# Designing a minibinder for a Flavobacteriaceae STAS/SEC14 domain-containing protein

Target sequence: MLHKIDVGDNKVVGFRWEGKYDEKGVKQSFVQFLPELQARPEMNLYLEVGSLTEVEAKAIWEEVRFDIKNLQQIVKKIEKVALVTDMKWMRTMAETSATLFPGIDLKAFSFKETDAARGFVTD

Starting binder: MILGIFLLAIYNMKNDRKDVYKELRKAIKEGLEEAGEKGTDEITDEMFKKLVNFAEKAVEKLNQ

Co-folded model of the target and the binder:
Amino acid sequence: MLHKIDVGDNKVVGFRWEGKYDEKGVKQSFVQFLPELQARPEMNLYLEVGSLTEVEAKAIWEEVRFDIKNLQQIVKKIEKVALVTDMKWMRTMAETSATLFPGIDLKAFSFKETDAARGFVTD
Amino acid sequence: MILGIFLLAIYNMKNDRKDVYKELRKAIKEGLEEAGEKGTDEITDEMFKKLVNFAEKAVEKLNQ
């Protein structure tokens, strides 16, 4: 489930994901994310992933649908993404994400590196 | 936004690719239609290829 967090910068929108990646949780995340995207002409994203469990395939398809629906706004408005996670496989995958989102600078960090992650999105 | 795309790569690695590709195409087409795009099979195919290419490269990098 996604929760909003305060990063201390007006142009940065912060979230934390915790727990099950199911249809209900991912749809709740759209309700949290979309208003923030719509409220601003530009933004940076700070995303912490504390845990990601019990992945439902249905939730993956729901997020793909949502991302495609909103792709133009996402690419237009988001300049930088900091992904904070202790899951090494997620940090490795972030290194290839540039092939999907030209114009978005996505960098991954461990939870030991949150100062650097906050610095990246407030710069 | 990015969680589902990363999980797609993991799911594609662990599951029958035929079923994964069918569901991915469907999700892309539905997303385009909800955005008000007049979805053609050609536009759906282009986005499908980009997502599959990402998933394959991401998995390849995990194996290094």
């Amino acid at each position: 489930m996604l929760h909003k967090i305060d990063v201390g910068d007006n142009k940065v929108v912060g979230f934390r994901w915790e727990g099950k990646y199911d249809e209900k949780g991912v749809k709740q995340s759209f309700v949290q994310f979309l208003p923030e995207l719509q409220a601003r002409p530009e933004m940076n994203l700070y995303l912490e992933v504390g845990s990601l469990t019990e992945v439902e395939a249905k939730a993956i398809w729901e997020e793909v649908r949502f991302d495609i629906k909103n792709l133009q706004q996402i690419v237009k408005k988001i300049e930088k993404v900091a992904l904070v996670t202790d899951m090494k496989w997620m940090r490795t995958m972030a290194e290839t994400s540039a092939t999907l989102f030209p114009g978005i600078d996505l960098k991954a960090f461990s939870f030991k590196e949150t100062d650097a992650a906050r610095g990246f999105v407030t710069d | 936004m990015i969680l589902g795309i990363f999980l797609l790569a993991i799911y594609n690695m662990k599951n029958d690719r035929k079923d994964v590709y069918k569901e991915l195409r469907k999700a892309i087409k539905e997303g385009l239609e909800e955005a008000g795009e007049k979805g053609t099979d050609e536009i759906t195919d282009e986005m499908f290829k980009k997502l599959v290419n990402f998933a394959e490269k991401a998995v390849e990098k995990l194996n290094q």

All structures and binding effects described here were predicted by computation, and none was measured.

## Helix 2 and the binder's N-terminus

The V20->M/G31->D design's affinity was estimated to be far lower than that of the parent sequence, the best design so far and initially the starting binder. On binder helix 2, V20 had grazed target W61, and G31 had lain near target R65, I68 and K69. The variant had no reliable placement; perhaps larger side chains did not fit.

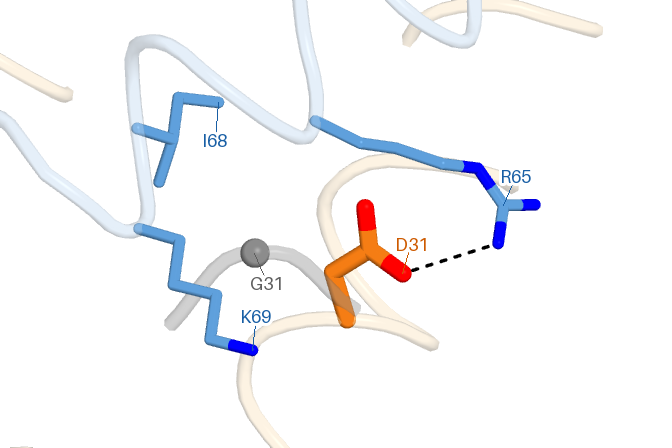
G31->D near target R65, I68 and K69, with the old side chain gray, the new one orange and target residues blue. Each close-up shows one of several predicted models, with close polar atoms joined by dashes; only those that persist from model to model count as bonds in the text.

As for M1->F/A9->V/I10->P, the binder was predicted to bind much more loosely. F1 kept M1's contacts with target E63 and I74 and added L45, D67 and I78. In helix 1, however, V9 lost alanine's packing against target M93, and P10 only brushed M93 where isoleucine had covered it and W89. These losses may have outweighed the gain.

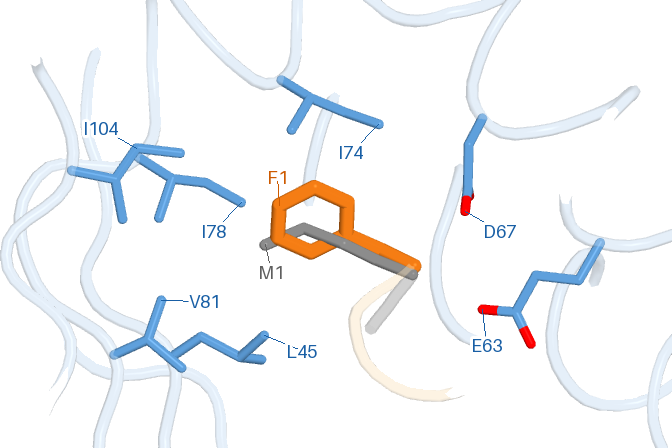
M1->F among target L45, E63, D67 and I74.

With M1->F/L7->N/L8->A engineered in, the target was expected to find the binder a far looser partner. Binder L7 had nestled among target Y21, L52, V55 and I60, while L8 had rested on W61. No dependable complex emerged, plausibly because polar asparagine and small alanine left these hydrophobic surfaces poorly covered.

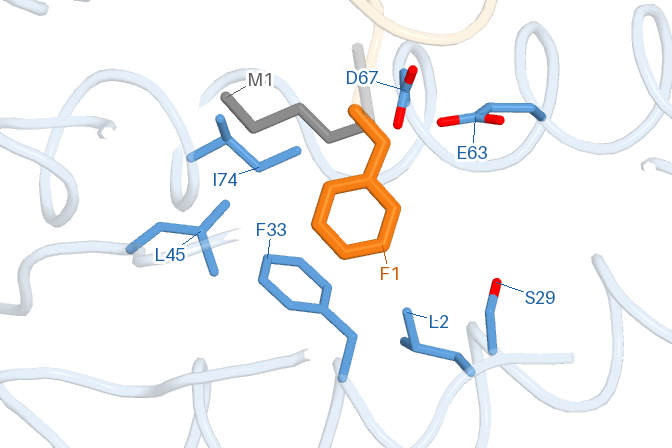
M1->F near target F33, L45, E63 and I74.

The computed affinity conferred by L7->N/L8->A/E37->I trailed far behind that of the parent sequence. Besides removing the same leucines, this design replaced a loop glutamate that had hydrogen-bonded to target Q72 with a side chain unable to do so. Its placement was also uncertain.

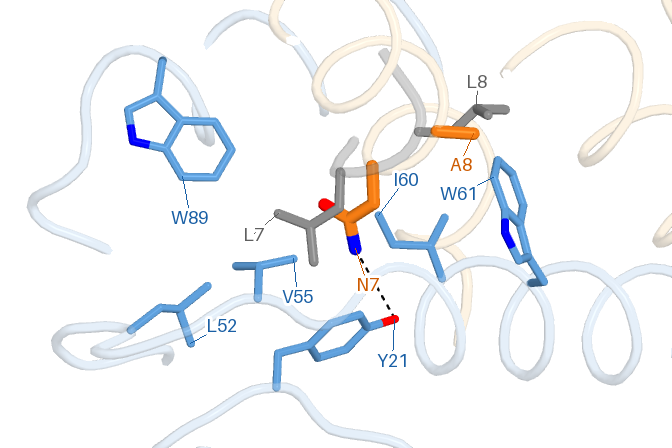
L7->N/L8->A beside target Y21, L52, V55, I60 and W61.

## Positions 2 and 7

With I2->P/I10->P introduced, predicted affinity fell sharply, and the binding mode was unresolved. Binder I2 had touched target V81 and L106 and made a backbone hydrogen bond to E63, while I10 had covered W89 and M93. Proline lacks an amide hydrogen and restricts the backbone, which may have disturbed the binder's N-terminal segment.

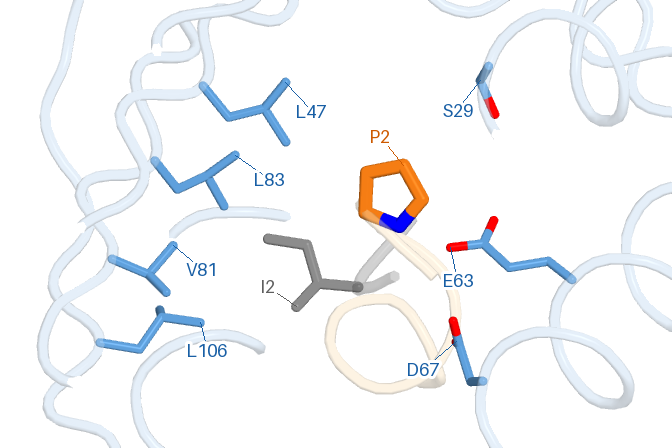
I2->P overlaid on the earlier design's pose, near target E63, V81 and L106.

The takeaway for I2->K/G31->D/K57->H was that modelled binding deteriorated greatly. No trustworthy complex was obtained, but lysine put a charge where I2 had met hydrophobic target V81 and L106, a likely cost. Binder G31 and K57, the latter just reaching target T96, had made only marginal contacts.

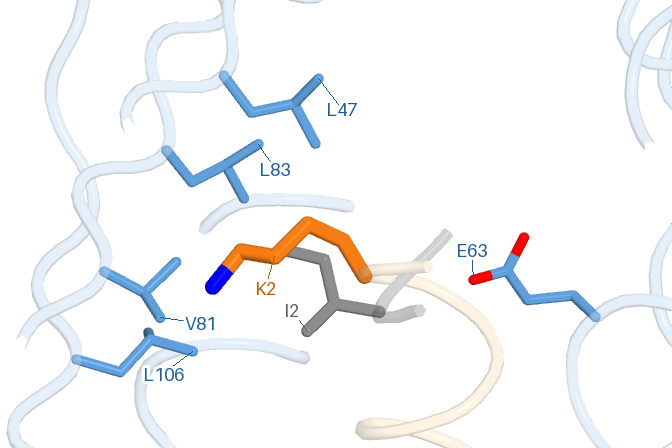
I2->K near target L47, E63, V81 and L106.

The I2->P/L7->N design's affinity was estimated to be much lower than that of the parent sequence. It altered both the binder's backbone beside target E63 and the leucine facing Y21, L52, V55 and I60. Without a convincing placement, the two effects could not be separated.

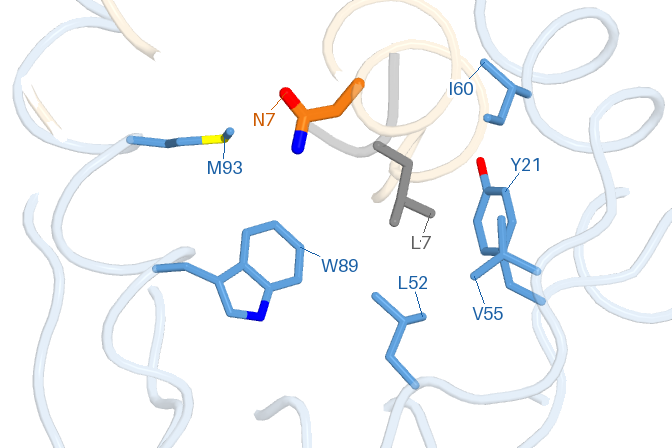
L7->N overlaid on the earlier design's pose, among target Y21, L52, V55 and I60.

For L7->N/K14->Q, the prediction was much looser binding, again with no settled position on the target. Binder K14 had made no lasting contact, so losing L7's hydrophobic packing seemed the likelier cause. Asparagine is costly to bury without hydrogen-bond partners.

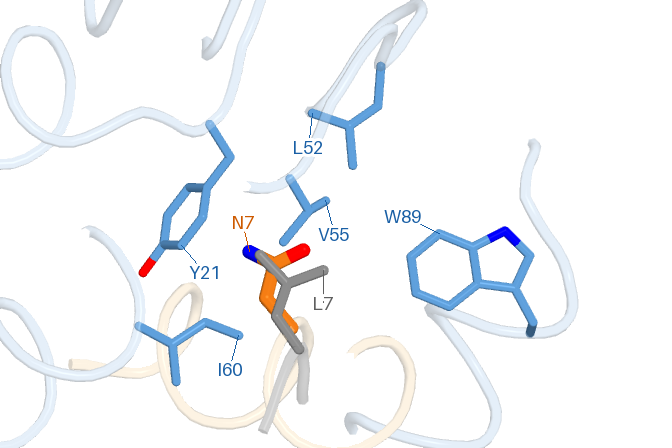
L7->N facing target Y21, L52, V55, I60 and W89.

## The pocket around position 1

Given M1->F/I10->P/I43->K, the target was expected to find the binder a tighter partner, and this design became the parent sequence. Where M1 had packed against target I74, the phenyl ring also reached F33, L45 and F101. Binder I2 traded target L106 for F101 and gained a backbone hydrogen bond to D67, while L3 gained one to E63. P10 kept target W89, and position 43 had no stable contact before or after.

A better-filled pocket probably helped, although no swap was tested alone. The earlier design sharing F1 and P10 had carried V9 and lacked K43, so either difference could explain the contrast.

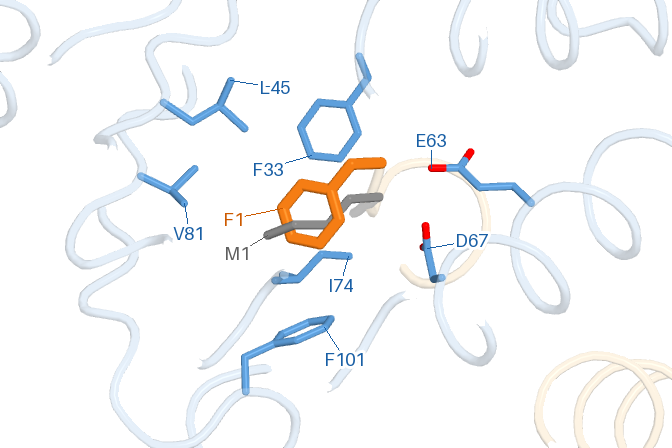
M1->F among target F33, L45, I74 and F101.

The predicted affinity conferred by F1->Y/I5->T/F54->Y trailed that of the new parent sequence. Y1 retained phenylalanine's contacts, and Y54 exchanged packing on target M93 for a hydrogen bond to its backbone. T5 only skimmed target D67 and F101, against which isoleucine had packed. Added polarity in hydrophobic surroundings may have been the cost.

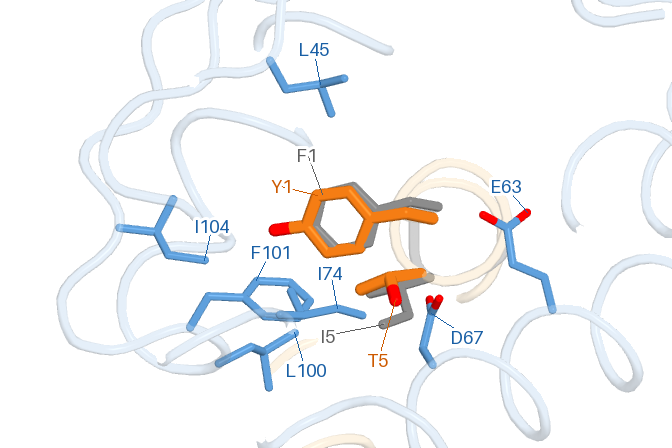
F1->Y/I5->T near target L45, D67, I74, L100 and F101.

With F1->Y/I2->N introduced, computed affinity fell. Of F1's target partners, Y1 kept only L45. N2 still touched target F101, but I2's backbone hydrogen bonds to E63 and D67 were gone. Since tyrosine had held its contacts in the previous design, asparagine may have unseated this end of the binder.

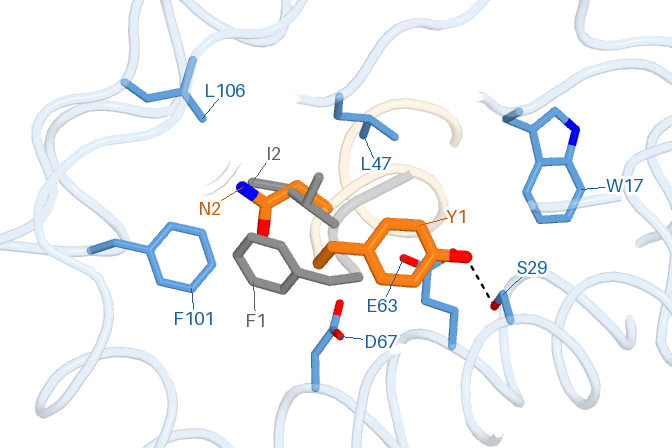
F1->Y/I2->N near target E63, D67 and F101.

## The surfaces around target M93, W61 and R65

The verdict on L51->N/A58->K/L62->P was that predicted binding deteriorated severely, with no credible complex. On binder helix 3, L51 had met target L100, A58 had met M93, and L62 had met W89 and M93. The swaps brought polarity, charge and a potential helix breaker to this hydrophobic face, and any could have been responsible.

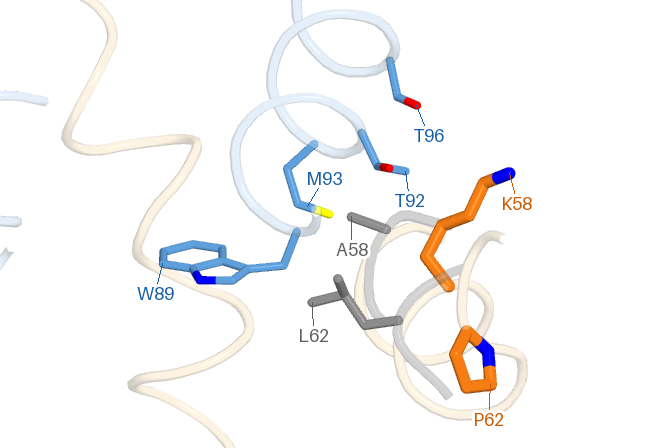
A58->K/L62->P opposite target W89, T92, M93 and T96.

The P10->F/V20->A design's affinity was estimated to be lower than that of the parent sequence. F10 added target M93 to proline's contact with W89, and A20 packed against W61, which valine had only grazed. Yet the backbone hydrogen bonds from binder I2 to target D67 and binder L3 to target E63 disappeared. The local gains may have shifted the N-terminus.

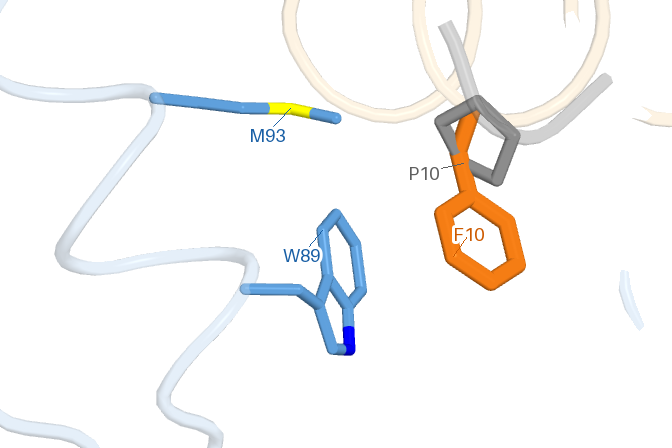
P10->F beside target W89 and M93.

As for Y11->F/L24->Q, the binder was predicted to bind far more loosely and could not be placed reliably. Binder Y11 had lain against target A57, I60 and W61, with L24 also on W61. Glutamine may have spoiled the hydrophobic cover of this tryptophan, though the loss of tyrosine's hydroxyl could also have mattered.

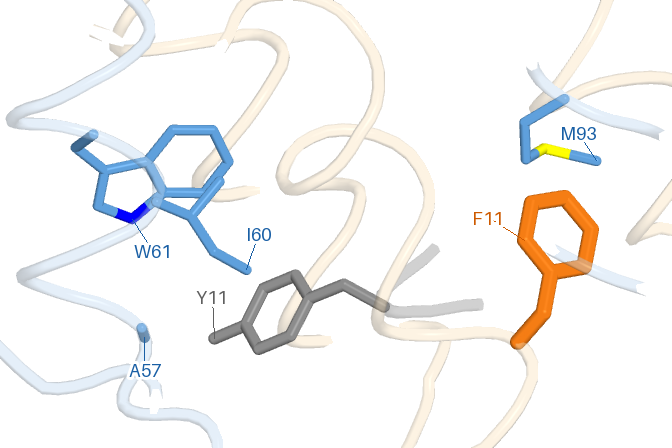
Y11->F overlaid on the earlier design's pose, near target A57, I60 and W61.

With E30->A/A58->G engineered in, the target was expected to find the binder a tighter partner, and both swaps were carried into the parent sequence. A30 still packed against target R65 but gave up glutamate's salt bridge. G58 only lightly touched target M93 and T96, whereas alanine had packed on M93. These contacts did not explain the gain, though smaller residues might have let the helices sit more comfortably.

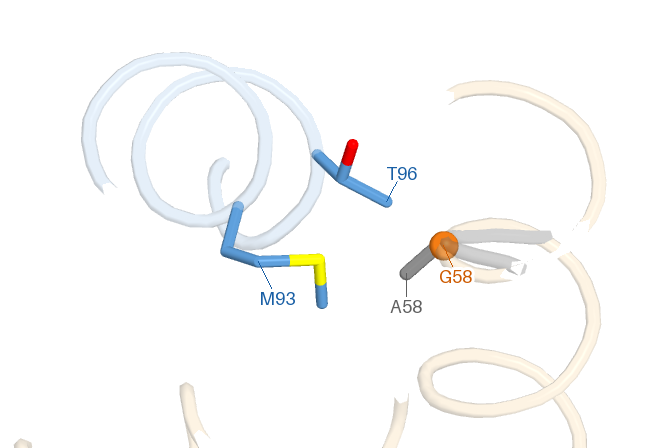
A58->G opposite target M93 and T96.

The modelled affinity conferred by A30->F/E34->Y fell far short of that of the parent sequence. Binder A30 and E34 had both contacted target R65, E34 through a salt bridge, and E34 had also touched K69. The variant's placement was uncertain; two aromatic rings may have crowded this basic patch while removing a complementary charge.

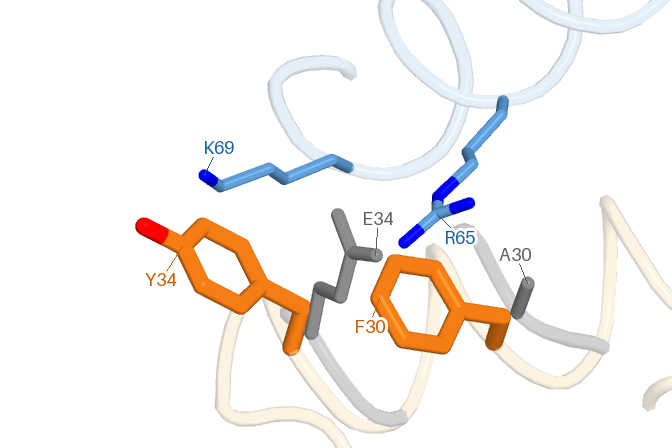
A30->F/E34->Y overlaid on the earlier design's pose, beside target R65 and K69.

## The hydrophobic groove around helix 1

With I2->P/I5->L/L7->N introduced, predicted affinity fell. P2 touched target L106 but lacked I2's backbone hydrogen bonds to E63 and D67. N7 left leucine's hydrophobic cluster and hydrogen-bonded to the backbone of target M90. L5, replacing a loosely engaged isoleucine, packed against target D67, I68 and F101 and formed a backbone hydrogen bond to D67. The rearrangement apparently compensated only in part.

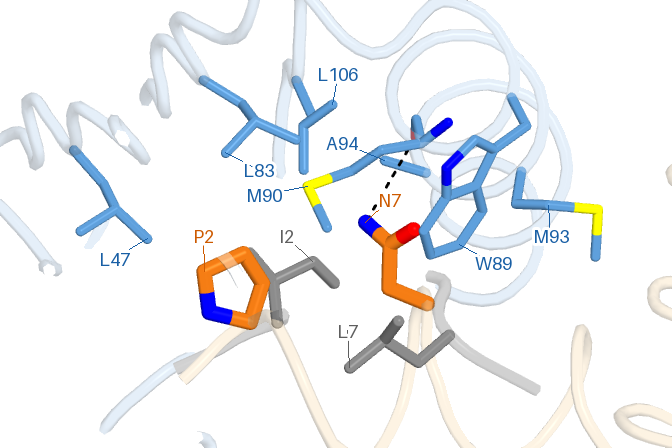
I2->P/L7->N near target M90, M93 and L106, with the old binder overlaid on the new pose.

The takeaway for F6->Y/F54->I/K61->A was that computed binding deteriorated. Y6 kept phenylalanine's packing on target L83, M90, M93 and A94 and added a hydrogen bond to S97. A61 retained lysine's target neighbor T92 and gained W89. I54, however, lost the contacts F54 had made with target M93 and L100, perhaps outweighing those additions.

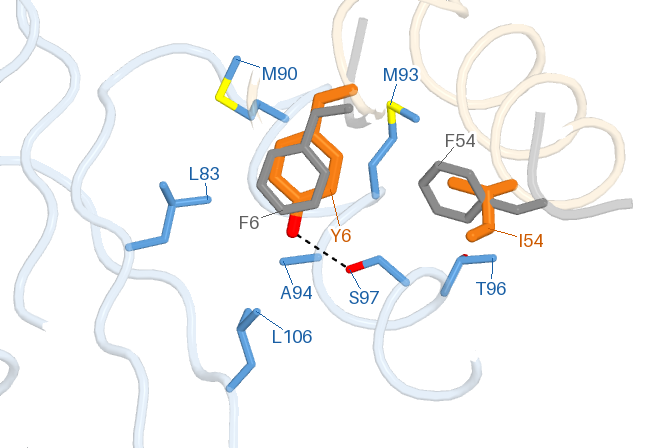
F6->Y/F54->I near target L83, M90, M93, T96 and S97.

The L7->A/E34->F design's affinity was estimated to be far lower than that of the parent sequence, and no reliable complex was found. Alanine was probably too short to replace L7 among target Y21, L52, V55, I60 and W89, while phenylalanine could not make binder E34's salt bridge to target R65.

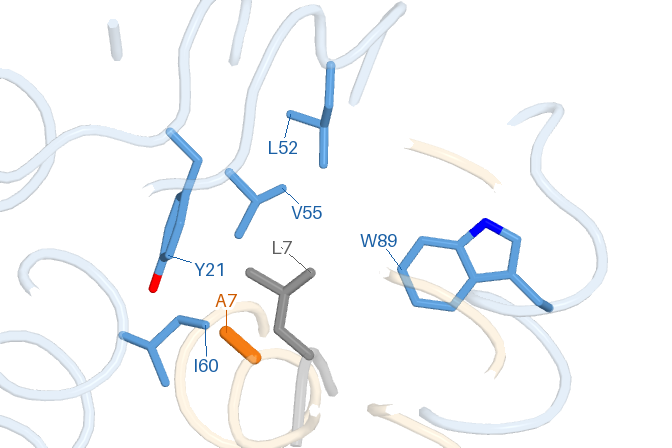
L7->A facing target Y21, L52, V55, I60 and W89.

## What the target wants from a binder

The best design carried M1->F/I10->P/E30->A/I43->K/A58->G and was predicted, with a confidently modelled interface, to bind far better than the starting binder.

Final binder: FILGIFLLAPYNMKNDRKDVYKELRKAIKAGLEEAGEKGTDEKTDEMFKKLVNFAEKGVEKLNQ

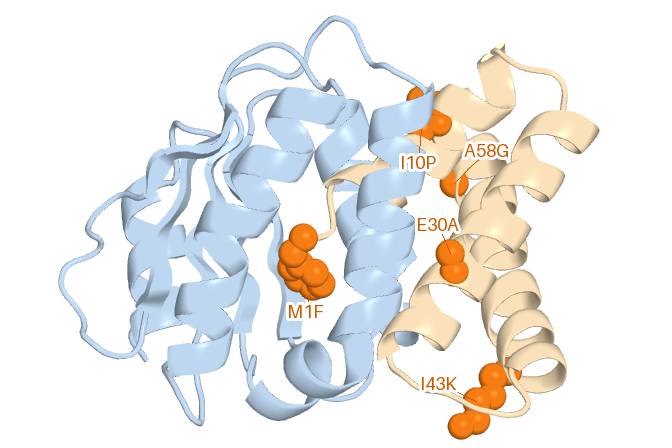
The final complex, with the target pale blue, the binder pale orange and side chains that differ from the start as orange spheres.

Because swaps always came in groups, preferences at single positions remained inferences. The predictions favored a hydrophobic binder N-terminus: phenylalanine at position 1 among target F33, L45, I74 and F101, isoleucine at 2, and backbone hydrogen bonds from positions 1 to 4 to target E63, with Y21 and D67 as further partners. In helix 1, they favored keeping F6 against target M90 and M93, and L7 in the cluster around target Y21 and I60.

Binder L8, Y11 and L24 covered target W61, while L51, F54 and L62 supplied hydrophobic side chains along the target surface from W89 to L100. Small residues suited binder positions 30, 31 and 58, and an acidic one suited 34, opposite target R65.

The predictions disfavored designs with polar residues or proline at binder position 2, asparagine or alanine at 7, aspartate at 31, or aromatic rings at 34. Designs that added tyrosine hydroxyls at 1, 6 or 54 also fared worse, even when these formed new hydrogen bonds.